# A minibinder against a CobQ/CobB/MinD/ParA domain

The binder covers a patch of helix, strand and loop on a CobQ/CobB/MinD/ParA nucleotide binding domain-containing protein from Nitrobacteraceae. The structures and outcomes described here are computed predictions that no experiment has verified.

Target sequence: MHSKPVIFVVGADKGGVGKTTVTRAFLDFLDARGVSNRAFDTENEVAEGVRKRFFPERTEIVNLRDSDDQMKVFDTISGATATVIDVRAGLLSPTRQLLEDIGFLDPSRFGITIMHVLGNNQASIDELAPVAQKIAGMRHIAIGNHINDTKFAFPAGAVKIPMLSAKASEAVDRFNSGFAAFGANNQLAVLSGTVKKWLKDVFTEFDRVKLP

Starting binder, 94 residues: SDLKELIKALIRGKNFFSVAVVLLAQLKKNADEEDIRSLVDYFKDFGEAEIREEAEEDEDESEEELEAELEELDELIAYIDKEAEEFFEARKNQ

In silico complex, binder last:
């Protein structure tokens, strides 16, 4: 007997909140917890996508308004493999509506989690309530991403991702892999150790809210 | 009453954080202090009841897991209370 398939939608209604970092860390988390997973990157205006270069073997770039791409995503949904949909920056709400309209967000068929990424500002927080009002029957997890060194406080209960230094973030980006793979790289021992520690802290936060 | 039905649905979906977010948004719509406190009381009472009911139905849930869930609810309630107090104090000083 297999469990209900699970779908994770990672997104925000604001750009510049570091959503790519969240998706990348979550895929590393799923790997670390032995959860088979497949990702769909909805940023289809860039040939290599935004997230595919970090996880090329299991990330597919898709246009969710294209019926062939809808079928491609739908055909991969299974009880054995988590489906992660990485929403184009700023388009969480319209993408959620589209996914609901085409039948992907049916809580009777799927375990659905909306991973709602927040930037370091009140406008980002204000976007949570409209989404919460439309997701009854789904899980809604707020993920506060410290993308800079501000004193902004995320709401109690939100996942709190610590700031990763700009130097470490740039190094991982140039490496073109997940954070876990970079952390295992001994040639850059100081930055690799920084990323490994940071990723462990992120995993602790994901565990606290009982992801996946 | 429509808001209480939303709160109930969110609690049954285990979205306790989303209840807090909805309540704080209602606060910013200049909701009456008594109305907000009534909704917070409903959240606390119904949320605790659902946590305890689910623990009774799950033979494998430990007392430690139950207490952690109740503590998380209490932390959310405390957060809402703090934000509401700050909001109402700011309103008085305008």
């Amino acid at each position: 007997m297999h469990s209900k398939p699970v779908i994770f939608v990672v997104g925000a209604d604001k750009g510049g909140v570091g959503k790519t970092t969240v998706t990348r860390a979550f895929l590393d988390f799923l790997d670390a917890r032995g959860v088979s997973n497949r990702a769909f990157d909805t940023e289809n205006e860039v040939a290599e996508g935004v997230r595919k270069r970090f996880f090329p073997e299991r990330t597919e770039i898709v246009n969710l308004r294209d019926s062939d791409d809808q079928m491609k995503v739908f055909d991969t949904i299974s009880g054995a493999t988590a489906t992660v949909i990485d929403v184009r920056a700023g388009l969480l709400s319209p993408t959620r509506q589209l996914l609901e309209d085409i039948g992907f967000l049916d809580p009777s068929r799927f375990g659905i989690t909306i991973m709602h990424v927040l930037g370091n500002n009140q406008a980002s927080i204000d976007e949570l309530a409209p989404v919460a009002q439309k997701i009854a029957g789904m899980r809604h997890i707020a993920i506060g991403n410290h993308i800079n060194d501000t004193k902004f406080a995320f709401p109690a209960g939100a996942v709190k991702i610590p700031m990763l230094s700009a130097k470490a973030s740039e190094a991982v980006d140039r490496f073109n892999s997940g954070f876990a793979a970079f952390g295992a790289n001994n040639q850059l021992a100081v930055l690799s150790g920084t990323v490994k520690k940071w990723l462990k802290d992120v995993f602790t936060e994901f565990d606290r809210v009982k992801l996946p | 009453s429509d808001l209480k039905e939303l709160i109930k649905a969110l609690i049954r979906g285990k979205n306790f954080f989303s209840v807090a977010v909805v309540l704080l948004a209602q606060l910013k719509k200049n909701a009456d202090e008594e109305d907000i406190r009534s909704l917070v009381d409903y959240f606390k009472d119904f949320g605790e009841a659902e946590i305890r009911e689910e623990a009774e139905e799950d033979e494998d849930e430990s007392e430690e897991e139950l207490e952690a869930e109740l503590e998380e609810l209490d932390e959310l309630i405390a957060y809402i209370d703090k934000e509401a107090e700050e909001f109402f104090e700011a309103r008085k000083n305008q």

The patch includes a target helix bearing Leu128, Ala129 and Gln133, a strand bearing Arg139, His140 and Ala142, and a loop from Pro155 to Ala158. The starting binder meets it mainly through its second helix and the preceding loop. Each step mutates the parent sequence, meaning the best design so far, and is compared with it.

## Step 1: Leu76Phe

Leu76Phe ranks lower than the parent sequence. Leu76, in the binder's fourth helix, only grazes target Ala156, and with phenylalanine the model cannot place the binder reliably. The rigid ring may be too large for the space beside this loop.

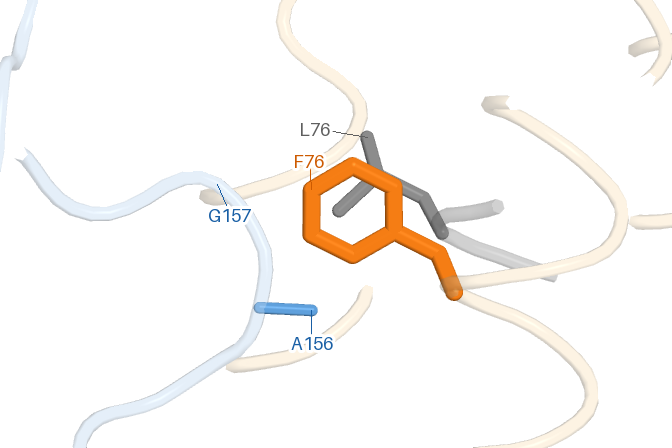
Leu76Phe near target Ala156 and Gly157, with the old side chain in gray, the new one in orange and target residues in blue. Throughout, dashed lines are the polar contacts of just the one model drawn; a bond that most other predictions lack is treated as absent in the text.

## Step 2: Tyr79Trp

Tyr79Trp is predicted to stabilize the complex and is carried forward. Also in the fourth helix, the tyrosine rests on target Ala156, whereas the tryptophan lies against Pro155. Proline rings pair well with aromatic faces, and the broader indole probably exploits this.

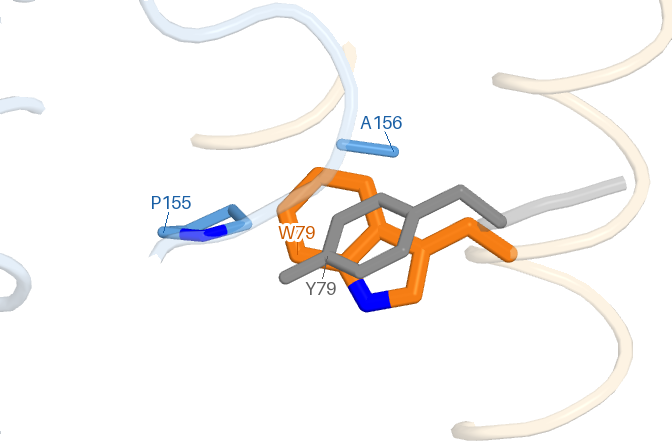
Tyr79Trp with target Pro155 and Ala156.

## Step 3: Leu6Phe

With Leu6Phe, predicted affinity decreases sharply. Leu6, in the binder's first helix, sits against target Gln133, and the mutant has no dependable binding mode. An aromatic ring may fit poorly where the two helices meet.

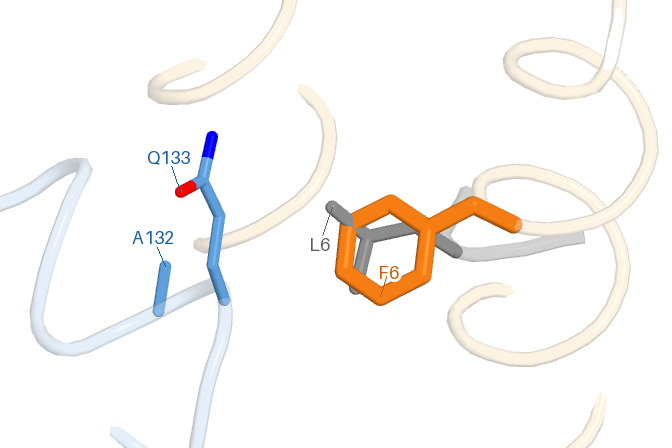
Leu6Phe beside target Ala132 and Gln133.

## Step 4: Ser18Val

Ser18Val is predicted to diminish binding greatly. The serine, in the second helix, hydrogen bonds to target His140. Valine adds bulk and cannot make that bond, which likely explains why the binder's placement becomes uncertain.

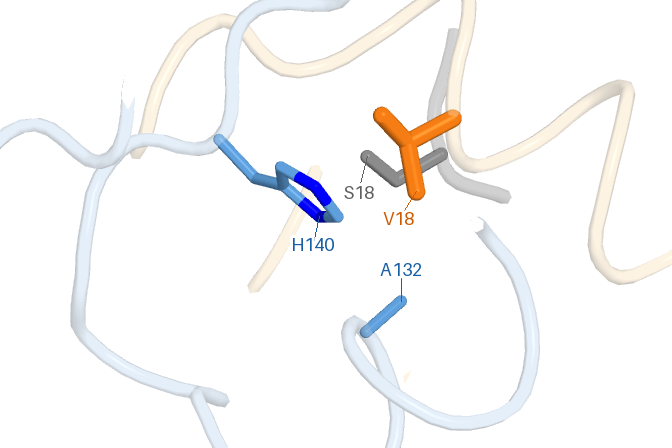
Ser18Val with target Ala132 and His140.

## Step 5: Val22Gly

Val22Gly ranks far lower. The valine makes only light contact with target Ala129, Ala132 and Gln133, yet no convincing complex emerges without it. Glycine removes that nonpolar cover and may also loosen the binder's second helix by making its backbone more flexible.

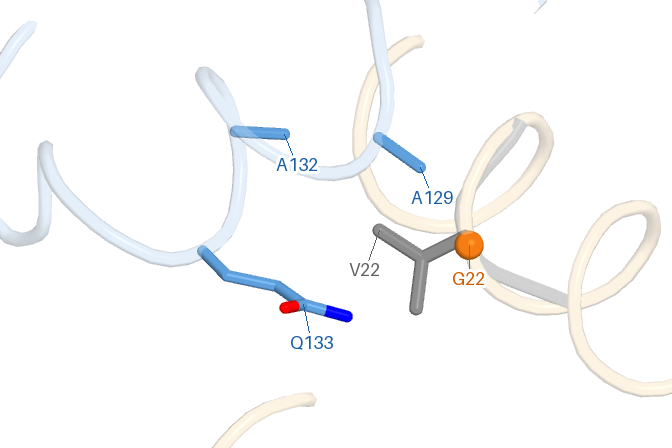
Val22Gly facing target Ala129, Ala132 and Gln133.

## Step 6: Val21Tyr and Ala25Met

Together, Val21Tyr and Ala25Met are predicted to destabilize the complex severely. In the parent's second helix, Val21 nestles against target Leu128 and Ala129, while Ala25 brushes Ala129. The double mutant cannot be positioned with confidence. Both replacements are larger and may push the helices apart, but their effects cannot be separated.

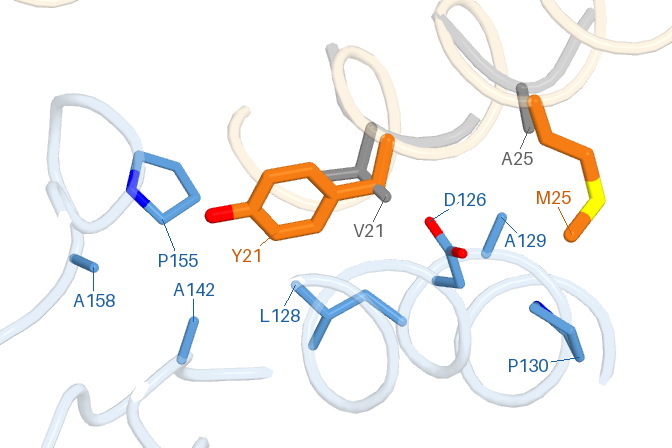
Val21Tyr and Ala25Met with nearby target residues including Leu128, Ala129 and Pro155.

## Step 7: Phe17Thr

Predicted affinity increases with Phe17Thr, which joins Trp79 in the parent sequence. The phenylalanine, in the second helix, contacts target Leu128, Ala142, Pro155 and Gly157. Threonine trades this packing for a hydrogen bond to the backbone of Ala156, and binder Leu76 now settles against that same alanine. A small polar side chain may let the loop approach more closely while satisfying its backbone.

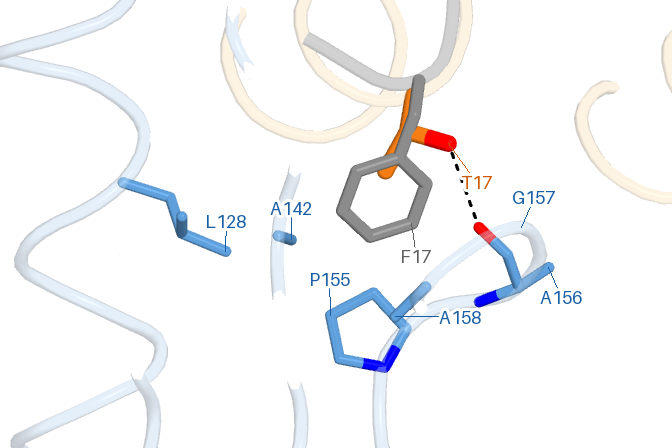
Phe17Thr with target Leu128, Ala142 and the loop from Pro155 to Ala158.

## Step 8: Glu67Gln

Glu67Gln ranks much lower than the parent sequence. Neither side chain holds a lasting contact with the target from this spot in the fourth helix. The mutation removes a negative charge, but the contacts do not explain the result.

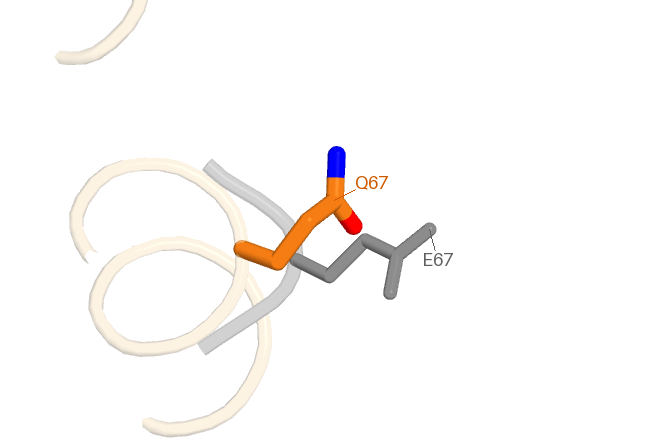
Glu67Gln, with no target residue close enough to be drawn.

## Step 9: Leu10Met

A large decrease in predicted affinity follows Leu10Met. Leucine, in the first helix, leans on target Ile135, whereas methionine reaches Ala132 and Ala136. Binder Thr17 also gains contact with Pro155, and binder Glu61 forms a salt bridge with Lys210. These gains leave the drop unexplained, although flexible methionine may seat the helix less firmly than branched leucine.

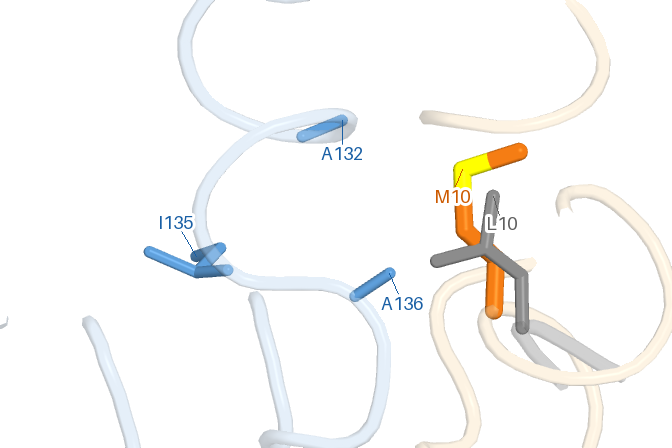
Leu10Met with target Ala132, Ile135 and Ala136.

## Step 10: Lys28Val

Lys28Val is predicted to destabilize the complex strongly. In the parent sequence, this second-helix lysine only skims target Gln122 and Asp126, though it forms a salt bridge with Asp126 in the starting design. Valine leaves the binding mode unresolved, perhaps because it removes the attraction to the aspartate and is less suited to a helix.

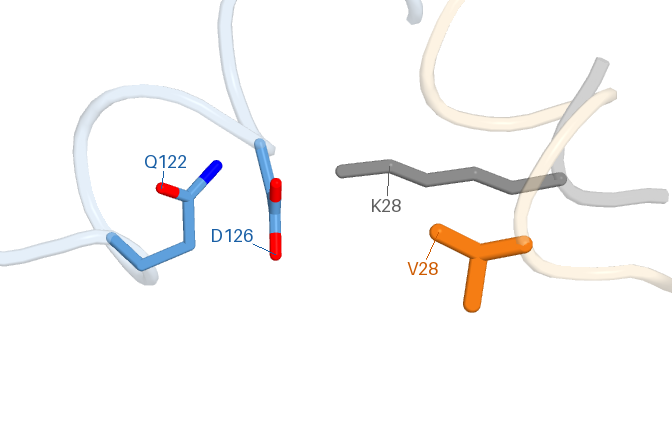
Lys28Val near target Gln122 and Asp126.

## Step 11: Leu10Phe and Glu72Gln

The combination of Leu10Phe and Glu72Gln ranks far lower. Beforehand, Leu10 rests on target Ile135, and Glu72 in the fourth helix forms a salt bridge with target Arg208. Afterwards, the model finds no reliable arrangement. Crowding by the ring, loss of the charge pair, or both could be responsible.

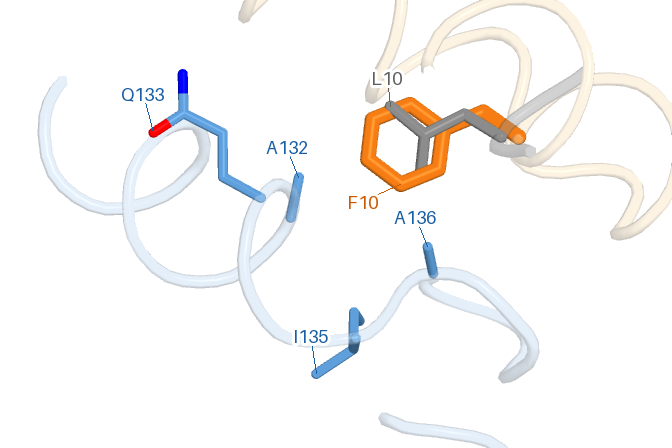
Leu10Phe with target Ala132, Gln133, Ile135 and Ala136.

## Step 12: Leu76Ile

Leu76Ile is predicted to boost binding and enters the parent sequence. Leucine contacts target Ala156, while isoleucine covers both Ala156 and Gly157. Given the result with phenylalanine in step 1, this loop seems to favor a suitably shaped aliphatic side chain over added volume.

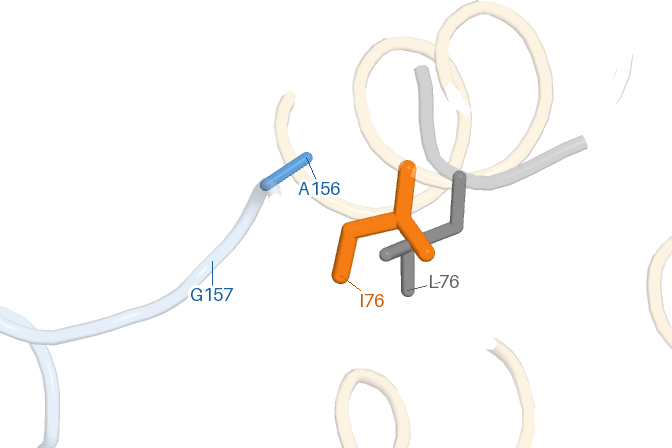
Leu76Ile against target Ala156 and Gly157.

## Step 13: Glu61Phe

Glu61Phe leaves the ranking essentially unchanged and is not retained. The glutamate, in a binder loop, has no persistent target partner in the parent sequence, and phenylalanine merely brushes Lys210. So marginal a contact probably adds little.

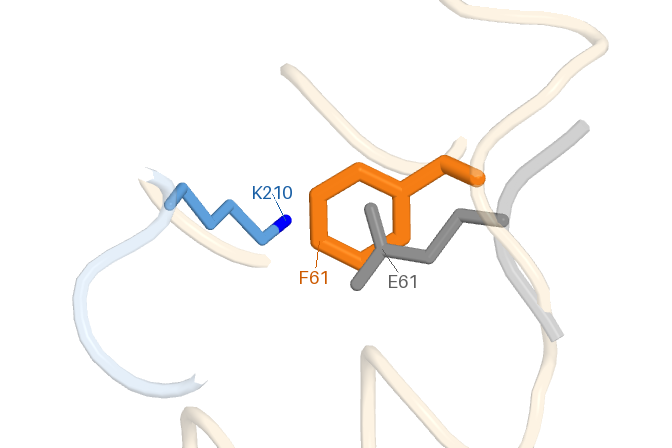
Glu61Phe near target Lys210.

## Step 14: Ile7Val and Gly13Asn

With Ile7Val and Gly13Asn, the design ranks higher, and both are carried forward. Both lie in the first helix, where position 7 stays clear of the target before and after. Gly13 hardly reaches target Arg139, whereas asparagine hydrogen bonds to the backbone of Ala136 and lies against Met138. Binder Ala9 gains contact with Ala136, and binder Leu10 shifts from Ile135 to Ala132 and Ala136. The asparagine's amide plausibly anchors the helix, but neither mutation is tested alone.

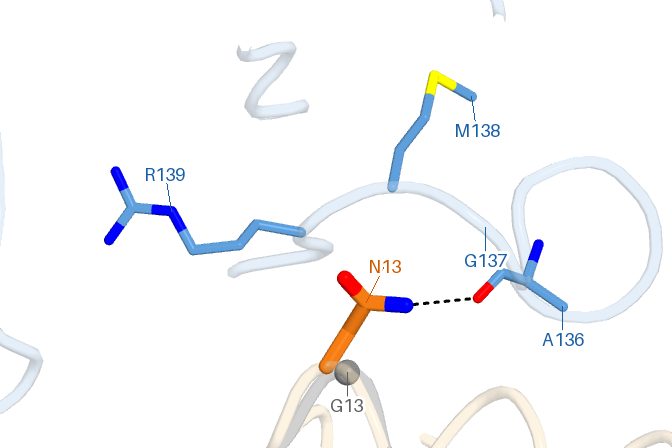
Gly13Asn with target Ala136, Gly137, Met138 and Arg139.

## Step 15: Leu6Trp

Leu6Trp is predicted to diminish binding. Tryptophan keeps the leucine's contact with target Gln133, extends to Ala132 and hydrogen bonds to the Gln133 backbone. The added contacts do not account for the decline. As with phenylalanine in step 3, accommodating a ring here may cost more than it returns.

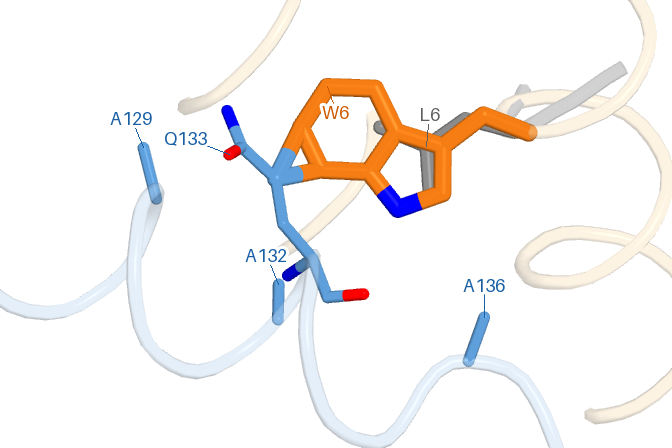
Leu6Trp with target Ala129, Ala132, Gln133 and Ala136.

## Step 16: Asp60Ser

Predicted affinity stays about the same with Asp60Ser, so the parent sequence stands. Neither aspartate nor serine engages the target consistently from this binder loop, which fits the neutral result.

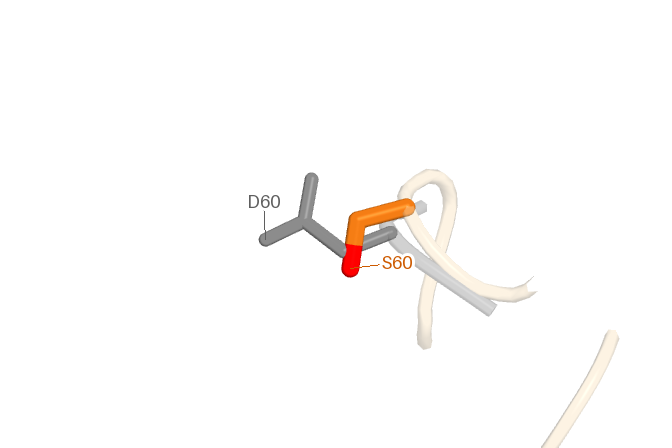
Asp60Ser, with no target residue near enough to show.

## Step 17: Thr17Ala and Gln26His

Thr17Ala with Gln26His is predicted to destabilize the complex markedly. Alanine contacts target Gly157 and Ala158 but cannot make the threonine's hydrogen bond to the Ala156 backbone. Farther along the second helix, Gln26 lightly touches target Gln133, and histidine loses that contact. The missing hydrogen bond is a likely cause, consistent with step 7, although the histidine may contribute.

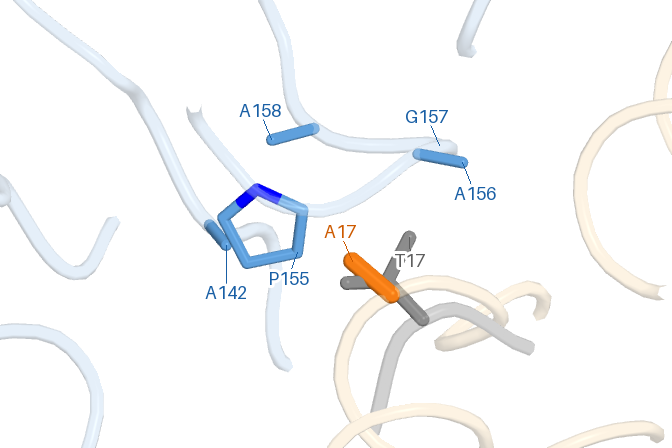
Thr17Ala with target Ala142 and the loop from Pro155 to Ala158.

## The resulting design

The best design comes from step 14 and carries Ile7Val, Gly13Asn, Phe17Thr, Leu76Ile and Tyr79Trp. It ranks far higher than the starting binder, and its interface is modelled with confidence.

Final sequence: SDLKELVKALIRNKNFTSVAVVLLAQLKKNADEEDIRSLVDYFKDFGEAEIREEAEEDEDESEEELEAELEELDEIIAWIDKEAEEFFEARKNQ

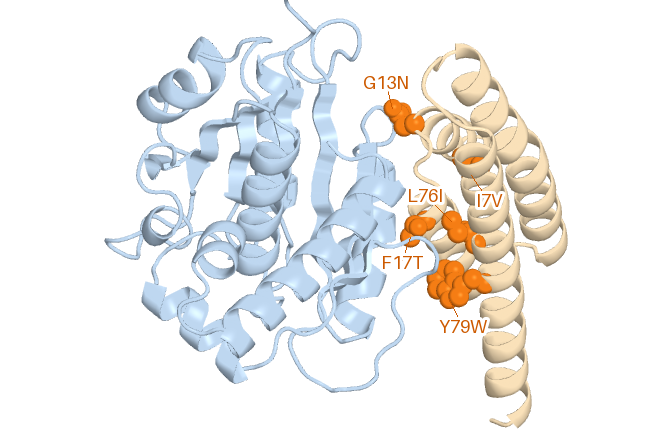
The final complex, with the target in pale blue, the binder in pale orange and side chains that differ from the start as orange spheres.

## What the target wants from a binder

At the center of the site, the predictions favor compact polar side chains. Binder Asn13 hydrogen bonds to the backbone of target Ala136, Asn15 to the backbones of Met138 and His140, Thr17 to the backbone of Ala156, and Ser18 to His140.

Around them, the predictions favor close nonpolar packing. Binder Leu6, Ala9, Leu10, Val21 and Val22 cover the target surface from Leu128 to Ala136, while Ile76 and Trp79 cover the loop from Pro155 to Gly157. At the rim, binder Glu72 pairs with target Arg208, and Glu69 and Glu61 with Lys210, although positions 60 and 61 tolerate the replacements tried.

The predictions argue against aromatic rings at binder positions 6 and 76, methionine at 10, valine at 18 and glycine at 22, and less conclusively against enlarging 21 and 25 together. They also favor keeping Lys28 and Glu67, despite their slight or absent contact with the target.